Researcher: The target is a YopX protein domain-containing protein from Kurthia, possibly just one domain of it: MFKIEFIEEGISIRKIILKNLKTCTEEICFDHTMLLSFRNFRFMEIGETYCCKLFLSGKVTADGETYRFNRYVSIGTQHFCEIVNFKGDIYYIEDFHMKNHCKFIRFHVERKDLIQVGEIIHPILSE

The starting nanobody, numbered sequentially along its chain, is: QVQLQESGGGLVQPGGSLRLSCAASGLIFSLTIASWYRQAPGKERELVATTGRSGSTTQYADSVKGRFTISRDNAKNTVSLQMNSLKPEDTAVYYCNLVEYYLLDPTYYWGQGTQVTVSS

Modelled complex:
Amino acid sequence: MFKIEFIEEGISIRKIILKNLKTCTEEICFDHTMLLSFRNFRFMEIGETYCCKLFLSGKVTADGETYRFNRYVSIGTQHFCEIVNFKGDIYYIEDFHMKNHCKFIRFHVERKDLIQVGEIIHPILSE
Amino acid sequence: QVQLQESGGGLVQPGGSLRLSCAASGLIFSLTIASWYRQAPGKERELVATTGRSGSTTQYADSVKGRFTISRDNAKNTVSLQMNSLKPEDTAVYYCNLVEYYLLDPTYYWGQGTQVTVSS
């Protein structure tokens, strides 16, 4: 469960600040759904709480943050790896990063993107 | 270089029809999500209609449902908006929008816009 703390509106991209209510982690992430579909994340409001899933763009690097592999998951038509940091923050990465049954991954995060809010899945994943 | 060329705008009386067209080059059109937006003076740009990569799924703003039809032709690299039963409140600049995704990384392409004016 995440609380929406801030929304910076844009034409094609919104910057969202979330607070993870379980771990107290503040997340800076992006909503790219505004131009894709009427089923998008525009319904989010500051001060409200939602079940959110965050995708990490980035690279596997030796100096990256450490995450534990939890499981493979499907979100819409796409497959992801669910990973967890030491605080218990849950994230999703492309499944190819976890080749050969690794339990841990060192990952440098470049950007965080919303892929699911409540029942609404990012439209490109439902194609 | 990606280019979007809109056409079909103009002046029409209430109750009339127009067909907008957007021709695209410089990208893989069949991999895009295609949409039409509009912006009236003093208002924010709003989504009018959108269609998925194949054209089999379509969605519309409530204000245009039953009157407007979006379609795409992936062989001709075009997306069109058939606008019927036009009303004065449909007056706006209409923009073609194409989005390419690499997984969740979008690239947005916009046309220059075509004016639609509904006036008696």

Modeller: All structures here are computed rather than measured, as is every verdict on whether an edit helps, harms or maintains binding.

Researcher: What happens on changing the nanobody's leucine 104 to phenylalanine, in CDR3?

Modeller: Leu104 rests against the target's Phe55, Ile115, His122 and Leu125. The modelled interaction gets stronger. Phe104 keeps those neighbours and adds Phe80, Asp113 and Ile124, so the larger ring probably fills this mostly hydrophobic pocket better. This mutant becomes the template, the best design so far, on which further edits are made.

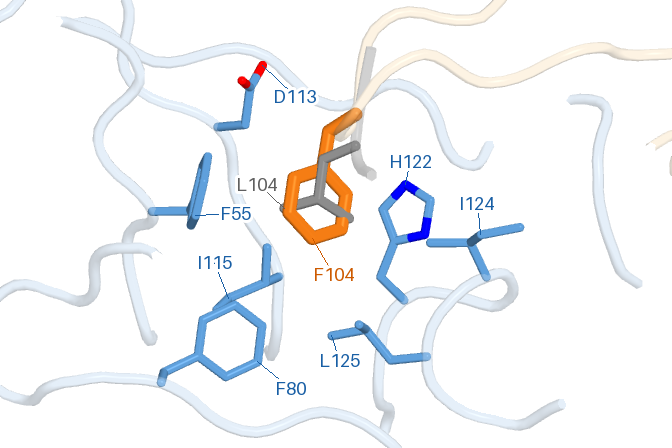
Leucine 104 to phenylalanine, with the old side chain gray, the new one orange and target residues, including Phe55, Phe80 and Ile115, blue. These views use one predicted model apiece and draw its polar contacts as dashes; some don't hold up in repeat predictions, and the text doesn't count them.

Researcher: What about threonine 50 to glutamine and arginine 53 to methionine in CDR2, with tyrosine 101 to valine in CDR3?

Modeller: Thr50 grazes the target's Leu36, Arg53 meets Ile124 and Glu127, and Tyr101 lies against Leu36, His122 and Ile124. This is a far poorer predicted binder. No reliable pose emerges, and the blame cannot be divided among the edits.

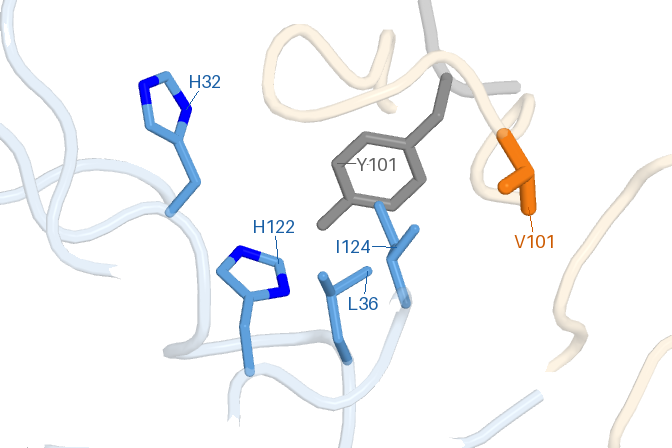
Tyrosine 101 to valine, with the target's His32, Leu36, His122 and Ile124.

Researcher: And tyrosine 101 to arginine, aspartate 105 to methionine and proline 106 to alanine?

Modeller: Besides Tyr101's packing, these CDR3 positions supply Asp105's salt bridge to the target's Arg111 and Pro106's contact with His32. The modelled interaction gets much weaker, and its geometry is uncertain. Removing an acid while adding a positive charge near Arg111 may contribute.

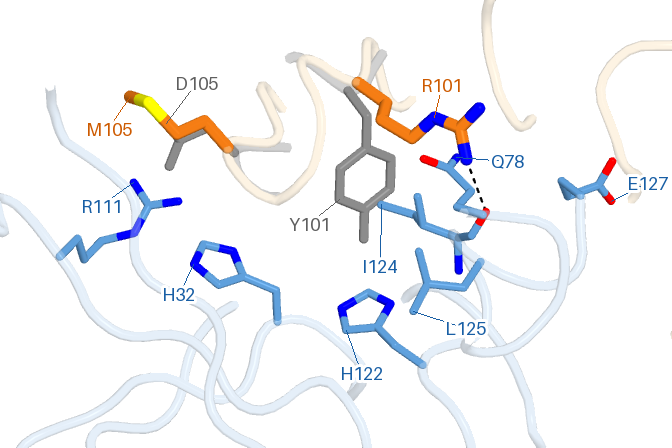
Tyrosine 101 to arginine and aspartate 105 to methionine, with the target's Arg111, His122 and Ile124.

Researcher: How does proline 106 to leucine fare alone?

Modeller: Pro106 touches only the target's His32. The mutant is a better predicted binder and becomes the template. Leu106 also reaches Leu36 and Ile124, plausibly covering more hydrophobic surface. Elsewhere, the nanobody's Tyr101 loses some packing, while Tyr102 gains a hydrogen bond to the target's Glu94 and Phe104's backbone gains one to Arg111.

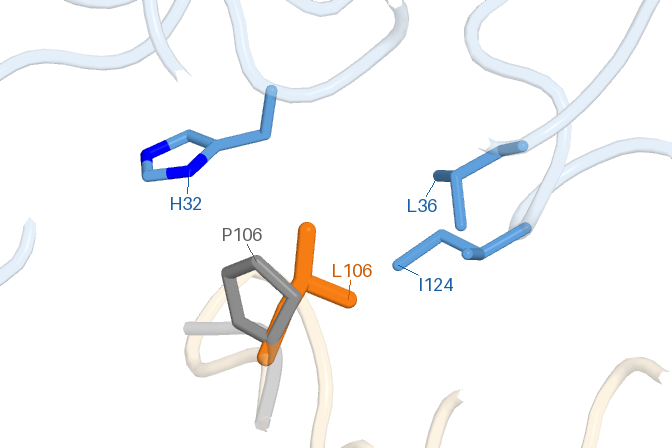
Proline 106 to leucine, with the target's His32, Leu36 and Ile124.

Researcher: Suppose we change glutamine 59 to threonine, leucine 103 to methionine and aspartate 105 to glycine?

Modeller: Gln59, in CDR2, hydrogen-bonds to the target's Ser37 and leans on Phe38. Leu103 touches Glu94, and Asp105 pairs with Arg111. Here the modelled interaction weakens. Met103 adds contacts with Phe55 and Phe80, but Thr59 and Gly105 hardly reach the target. The lost hydrogen bond and salt bridge may outweigh the extra packing.

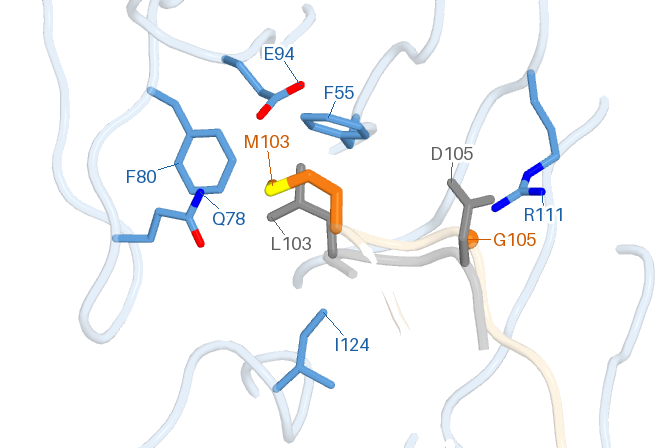
Leucine 103 to methionine and aspartate 105 to glycine, with the target's Phe55, Phe80, Glu94 and Arg111.

Researcher: What does tyrosine 102 to phenylalanine do?

Modeller: Tyr102 hydrogen-bonds to the target's Glu94. Predicted binding is about the same, and the template stays. Phe102, lacking the hydroxyl, makes no lasting contact, while neighbouring Leu103 picks up the target's Phe55. Either the bond is worth little or that packing compensates.

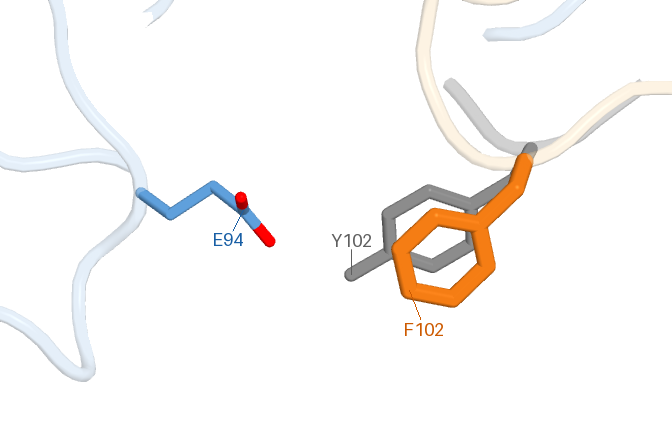
Tyrosine 102 to phenylalanine, with the target's Glu94.

Researcher: And phenylalanine 104 to glycine?

Modeller: Phe104 sits among the target's Phe55, Asp113, Ile115, His122 and Leu125. The result is a much poorer predicted binder, with no dependable pose. Glycine presumably leaves the pocket empty and loosens the loop.

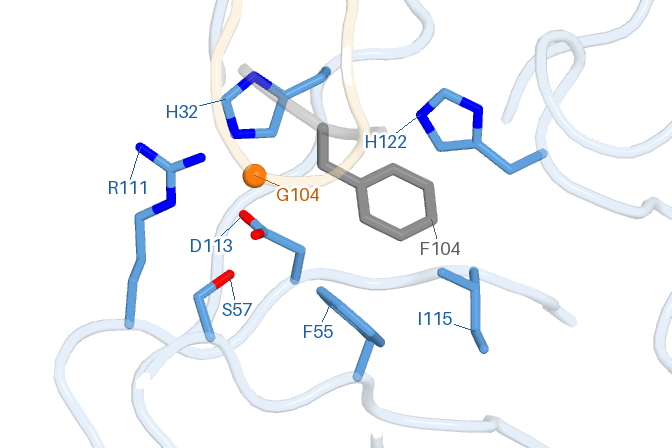
Phenylalanine 104 to glycine, with the target's Phe55, Ile115 and His122.

Researcher: What about phenylalanine 104 to methionine?

Modeller: This replaces the same ring in the same pocket. The modelled interaction is essentially unchanged, so the template keeps phenylalanine. Met104 retains the contacts, including the backbone bond to the target's Arg111, and adds Ile124. A long, flexible hydrophobic chain apparently serves as well as a ring.

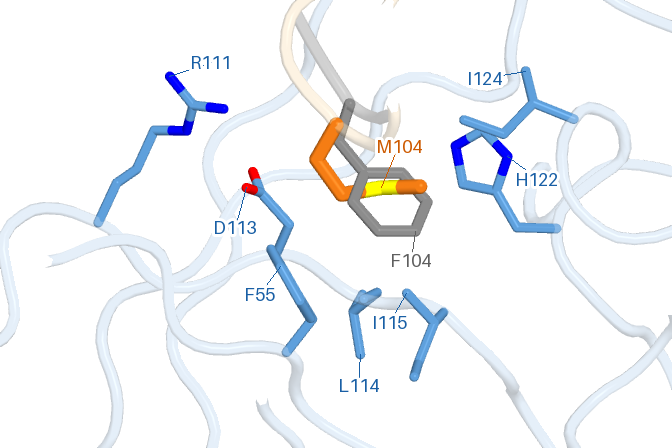
Phenylalanine 104 to methionine, with the target's Phe55, Ile115, His122 and Ile124.

Researcher: Take serine 54 to tyrosine, phenylalanine 104 to threonine and tyrosine 108 to isoleucine.

Modeller: Ser54, in CDR2, has no stable contact, and Phe104 fills the pocket. Tyr108, in CDR3, touches the target's Ser12 and Leu35 and hydrogen-bonds to His32's backbone. The modelled interaction becomes far weaker, with no trustworthy pose. Small, polar threonine in the pocket is a likely cause, though it is not tested alone.

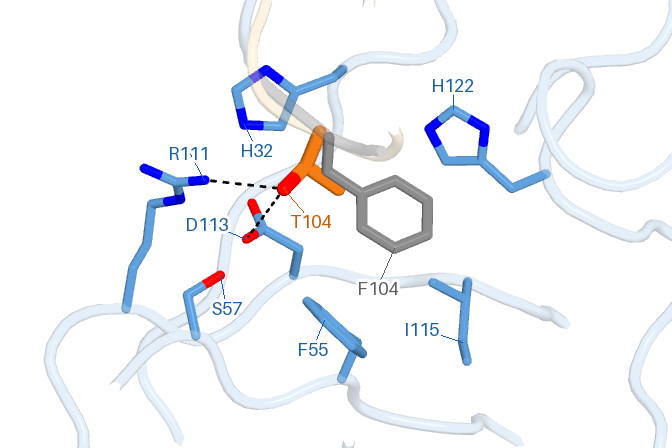
Phenylalanine 104 to threonine, with the target's Phe55, Ile115 and His122.

Researcher: How about threonine 50 to isoleucine?

Modeller: Thr50 only brushes the target's Leu36, Ser37 and Phe38. Isoleucine makes a better predicted binder, which becomes the template. Ile50 settles against Leu36 and Phe38. It is branched like threonine but larger and nonpolar, which probably suits those greasy neighbours.

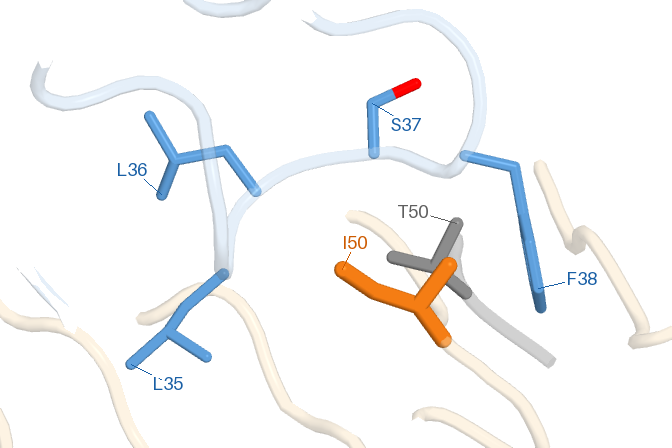
Threonine 50 to isoleucine, with the target's Leu36, Ser37 and Phe38.

Researcher: What of arginine 53 to lysine, tyrosine 101 to asparagine and tyrosine 108 to leucine?

Modeller: Arg53 skims the target's Glu127, and Tyr101 touches Ile124. Tyr108 contacts Ser12, Ile13 and Leu35, and hydrogen-bonds to the backbones of Ser12 and His32. The modelled interaction gets stronger, and all three edits enter the template. Lys53 and Asn101 keep their predecessors' contacts, while Leu108 retains only Leu35. Phe104 gains the target's Ile124, but other packing is lost. The contacts do not explain the gain, and no single edit can take credit.

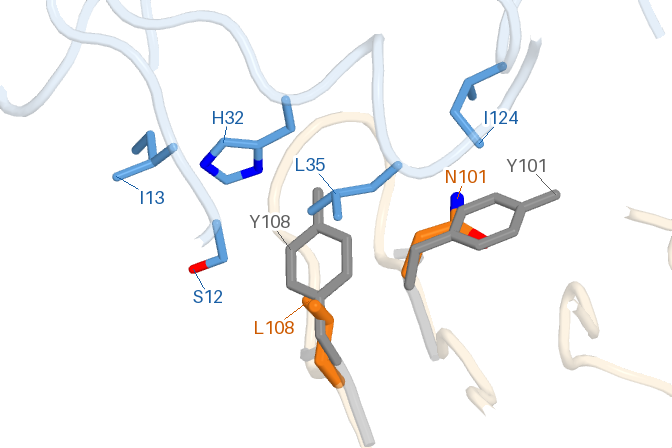
Tyrosine 108 to leucine and tyrosine 101 to asparagine, with the target's Ser12, His32, Leu35 and Ile124.

Researcher: And tyrosine 102 to phenylalanine, leucine 106 to threonine and leucine 108 to lysine?

Modeller: Tyr102 bonds to the target's Glu94, Leu106 lies against His32 and Leu36, and Leu108 against Leu35. This mutant is a far poorer predicted binder and cannot be placed reliably. Since Phe102 was tolerated earlier, suspicion falls on the polar replacements facing the target's leucines.

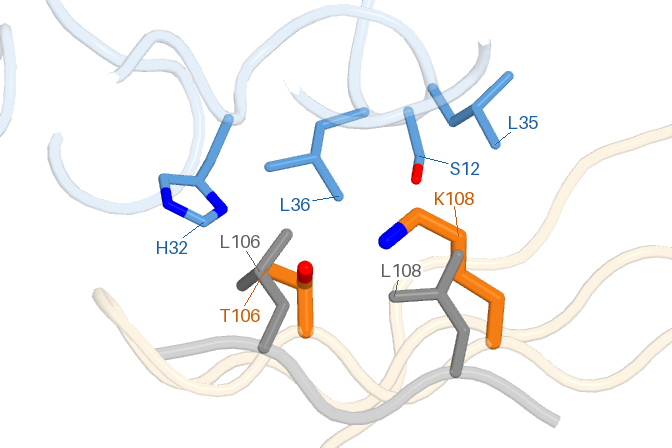
Leucine 108 to lysine and leucine 106 to threonine, with the target's His32, Leu35 and Leu36.

Researcher: What follows from glutamine 59 to arginine, tyrosine 102 to arginine and leucine 106 to tryptophan?

Modeller: Gln59 hydrogen-bonds to the target's Ser37 and to Phe38's backbone, while Tyr102 and Leu106 have the partners just described. The modelled interaction weakens greatly, leaving no credible pose. Arginine may disrupt Gln59's bonds, or tryptophan may be too bulky, but the effects cannot be separated.

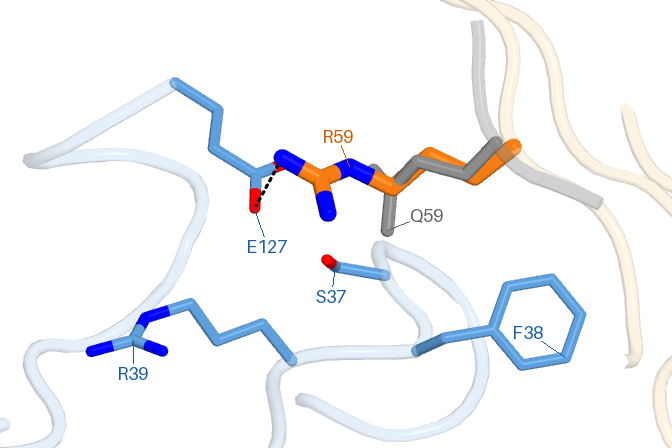
Glutamine 59 to arginine, with the target's Ser37, Phe38 and Arg39.

Researcher: Consider isoleucine 33 to valine, phenylalanine 104 to aspartate and aspartate 105 to tryptophan.

Modeller: Ile33, in CDR1, lightly touches the target's Leu36 and Ile124. Phe104 occupies the pocket, and Asp105 pairs with Arg111. The combination is a poorer predicted binder. Val33 rests on Leu36, but Asp104 contacts only Phe55 and Ser57, hydrogen-bonding to the latter, and Trp105 just grazes His32. Losing most pocket contacts and the salt bridge is the probable cost.

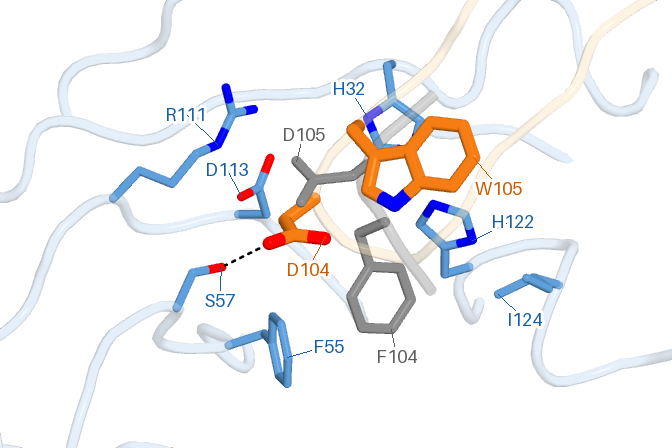
Phenylalanine 104 to aspartate and aspartate 105 to tryptophan, with the target's His32, Phe55, Ser57 and Arg111.

Researcher: And phenylalanine 104 to asparagine?

Modeller: Phe104 contacts the whole pocket, including the target's Phe55, Phe80, Ile115 and Leu125. The modelled interaction gets much weaker. Asn104 hydrogen-bonds to Ser57 instead, and neighbouring Leu103 shifts onto the target's Phe80, His122 and Ile124. Neither seems to make up for the lost hydrophobic anchor.

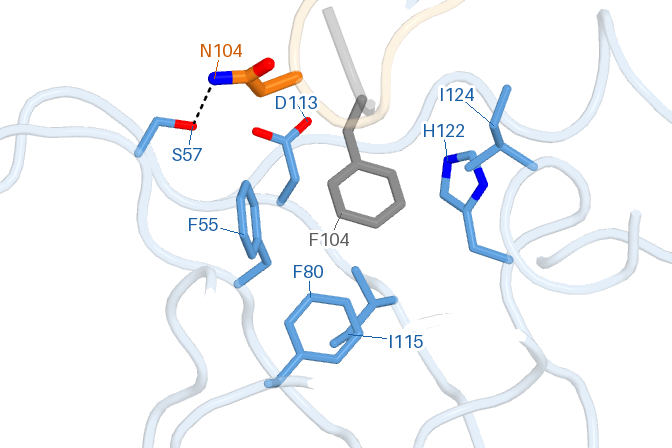
Phenylalanine 104 to asparagine, with the target's Phe55, Ser57, Phe80 and Ile115.

Researcher: Which design is best overall?

Modeller: The template carrying Ile50, Lys53, Asn101, Phe104, Leu106 and Leu108. It is a far better predicted binder than the start, though its modelled interface is only moderately certain. Its sequence is: QVQLQESGGGLVQPGGSLRLSCAASGLIFSLTIASWYRQAPGKERELVAITGKSGSTTQYADSVKGRFTISRDNAKNTVSLQMNSLKPEDTAVYYCNLVENYLFDLTLYWGQGTQVTVSS

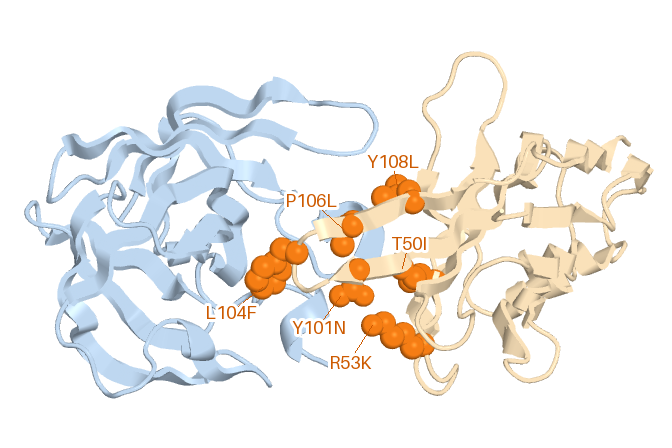
The final complex, with the target pale blue, the nanobody pale orange and side chains that differ from the start as orange spheres.

Researcher: So what does this target want from a binder?

Modeller: The predictions favor, above all, a large hydrophobic side chain at nanobody position 104, phenylalanine or methionine, in the pocket around the target's Phe55, Ile115, His122 and Leu125. They also favor aliphatic residues against the target's Leu35, Leu36 and Phe38: Ile50, Leu106 and, less certainly, Leu108.

Asp105, paired with the target's Arg111, and Gln59, bonded to Ser37 and Phe38, look worth keeping, although they were only changed alongside other edits. Tyr102's hydroxyl appears dispensable, and position 101 need not be aromatic. The predictions argue against tiny or polar residues at 104 and, more tentatively, against polar ones at 106 and 108.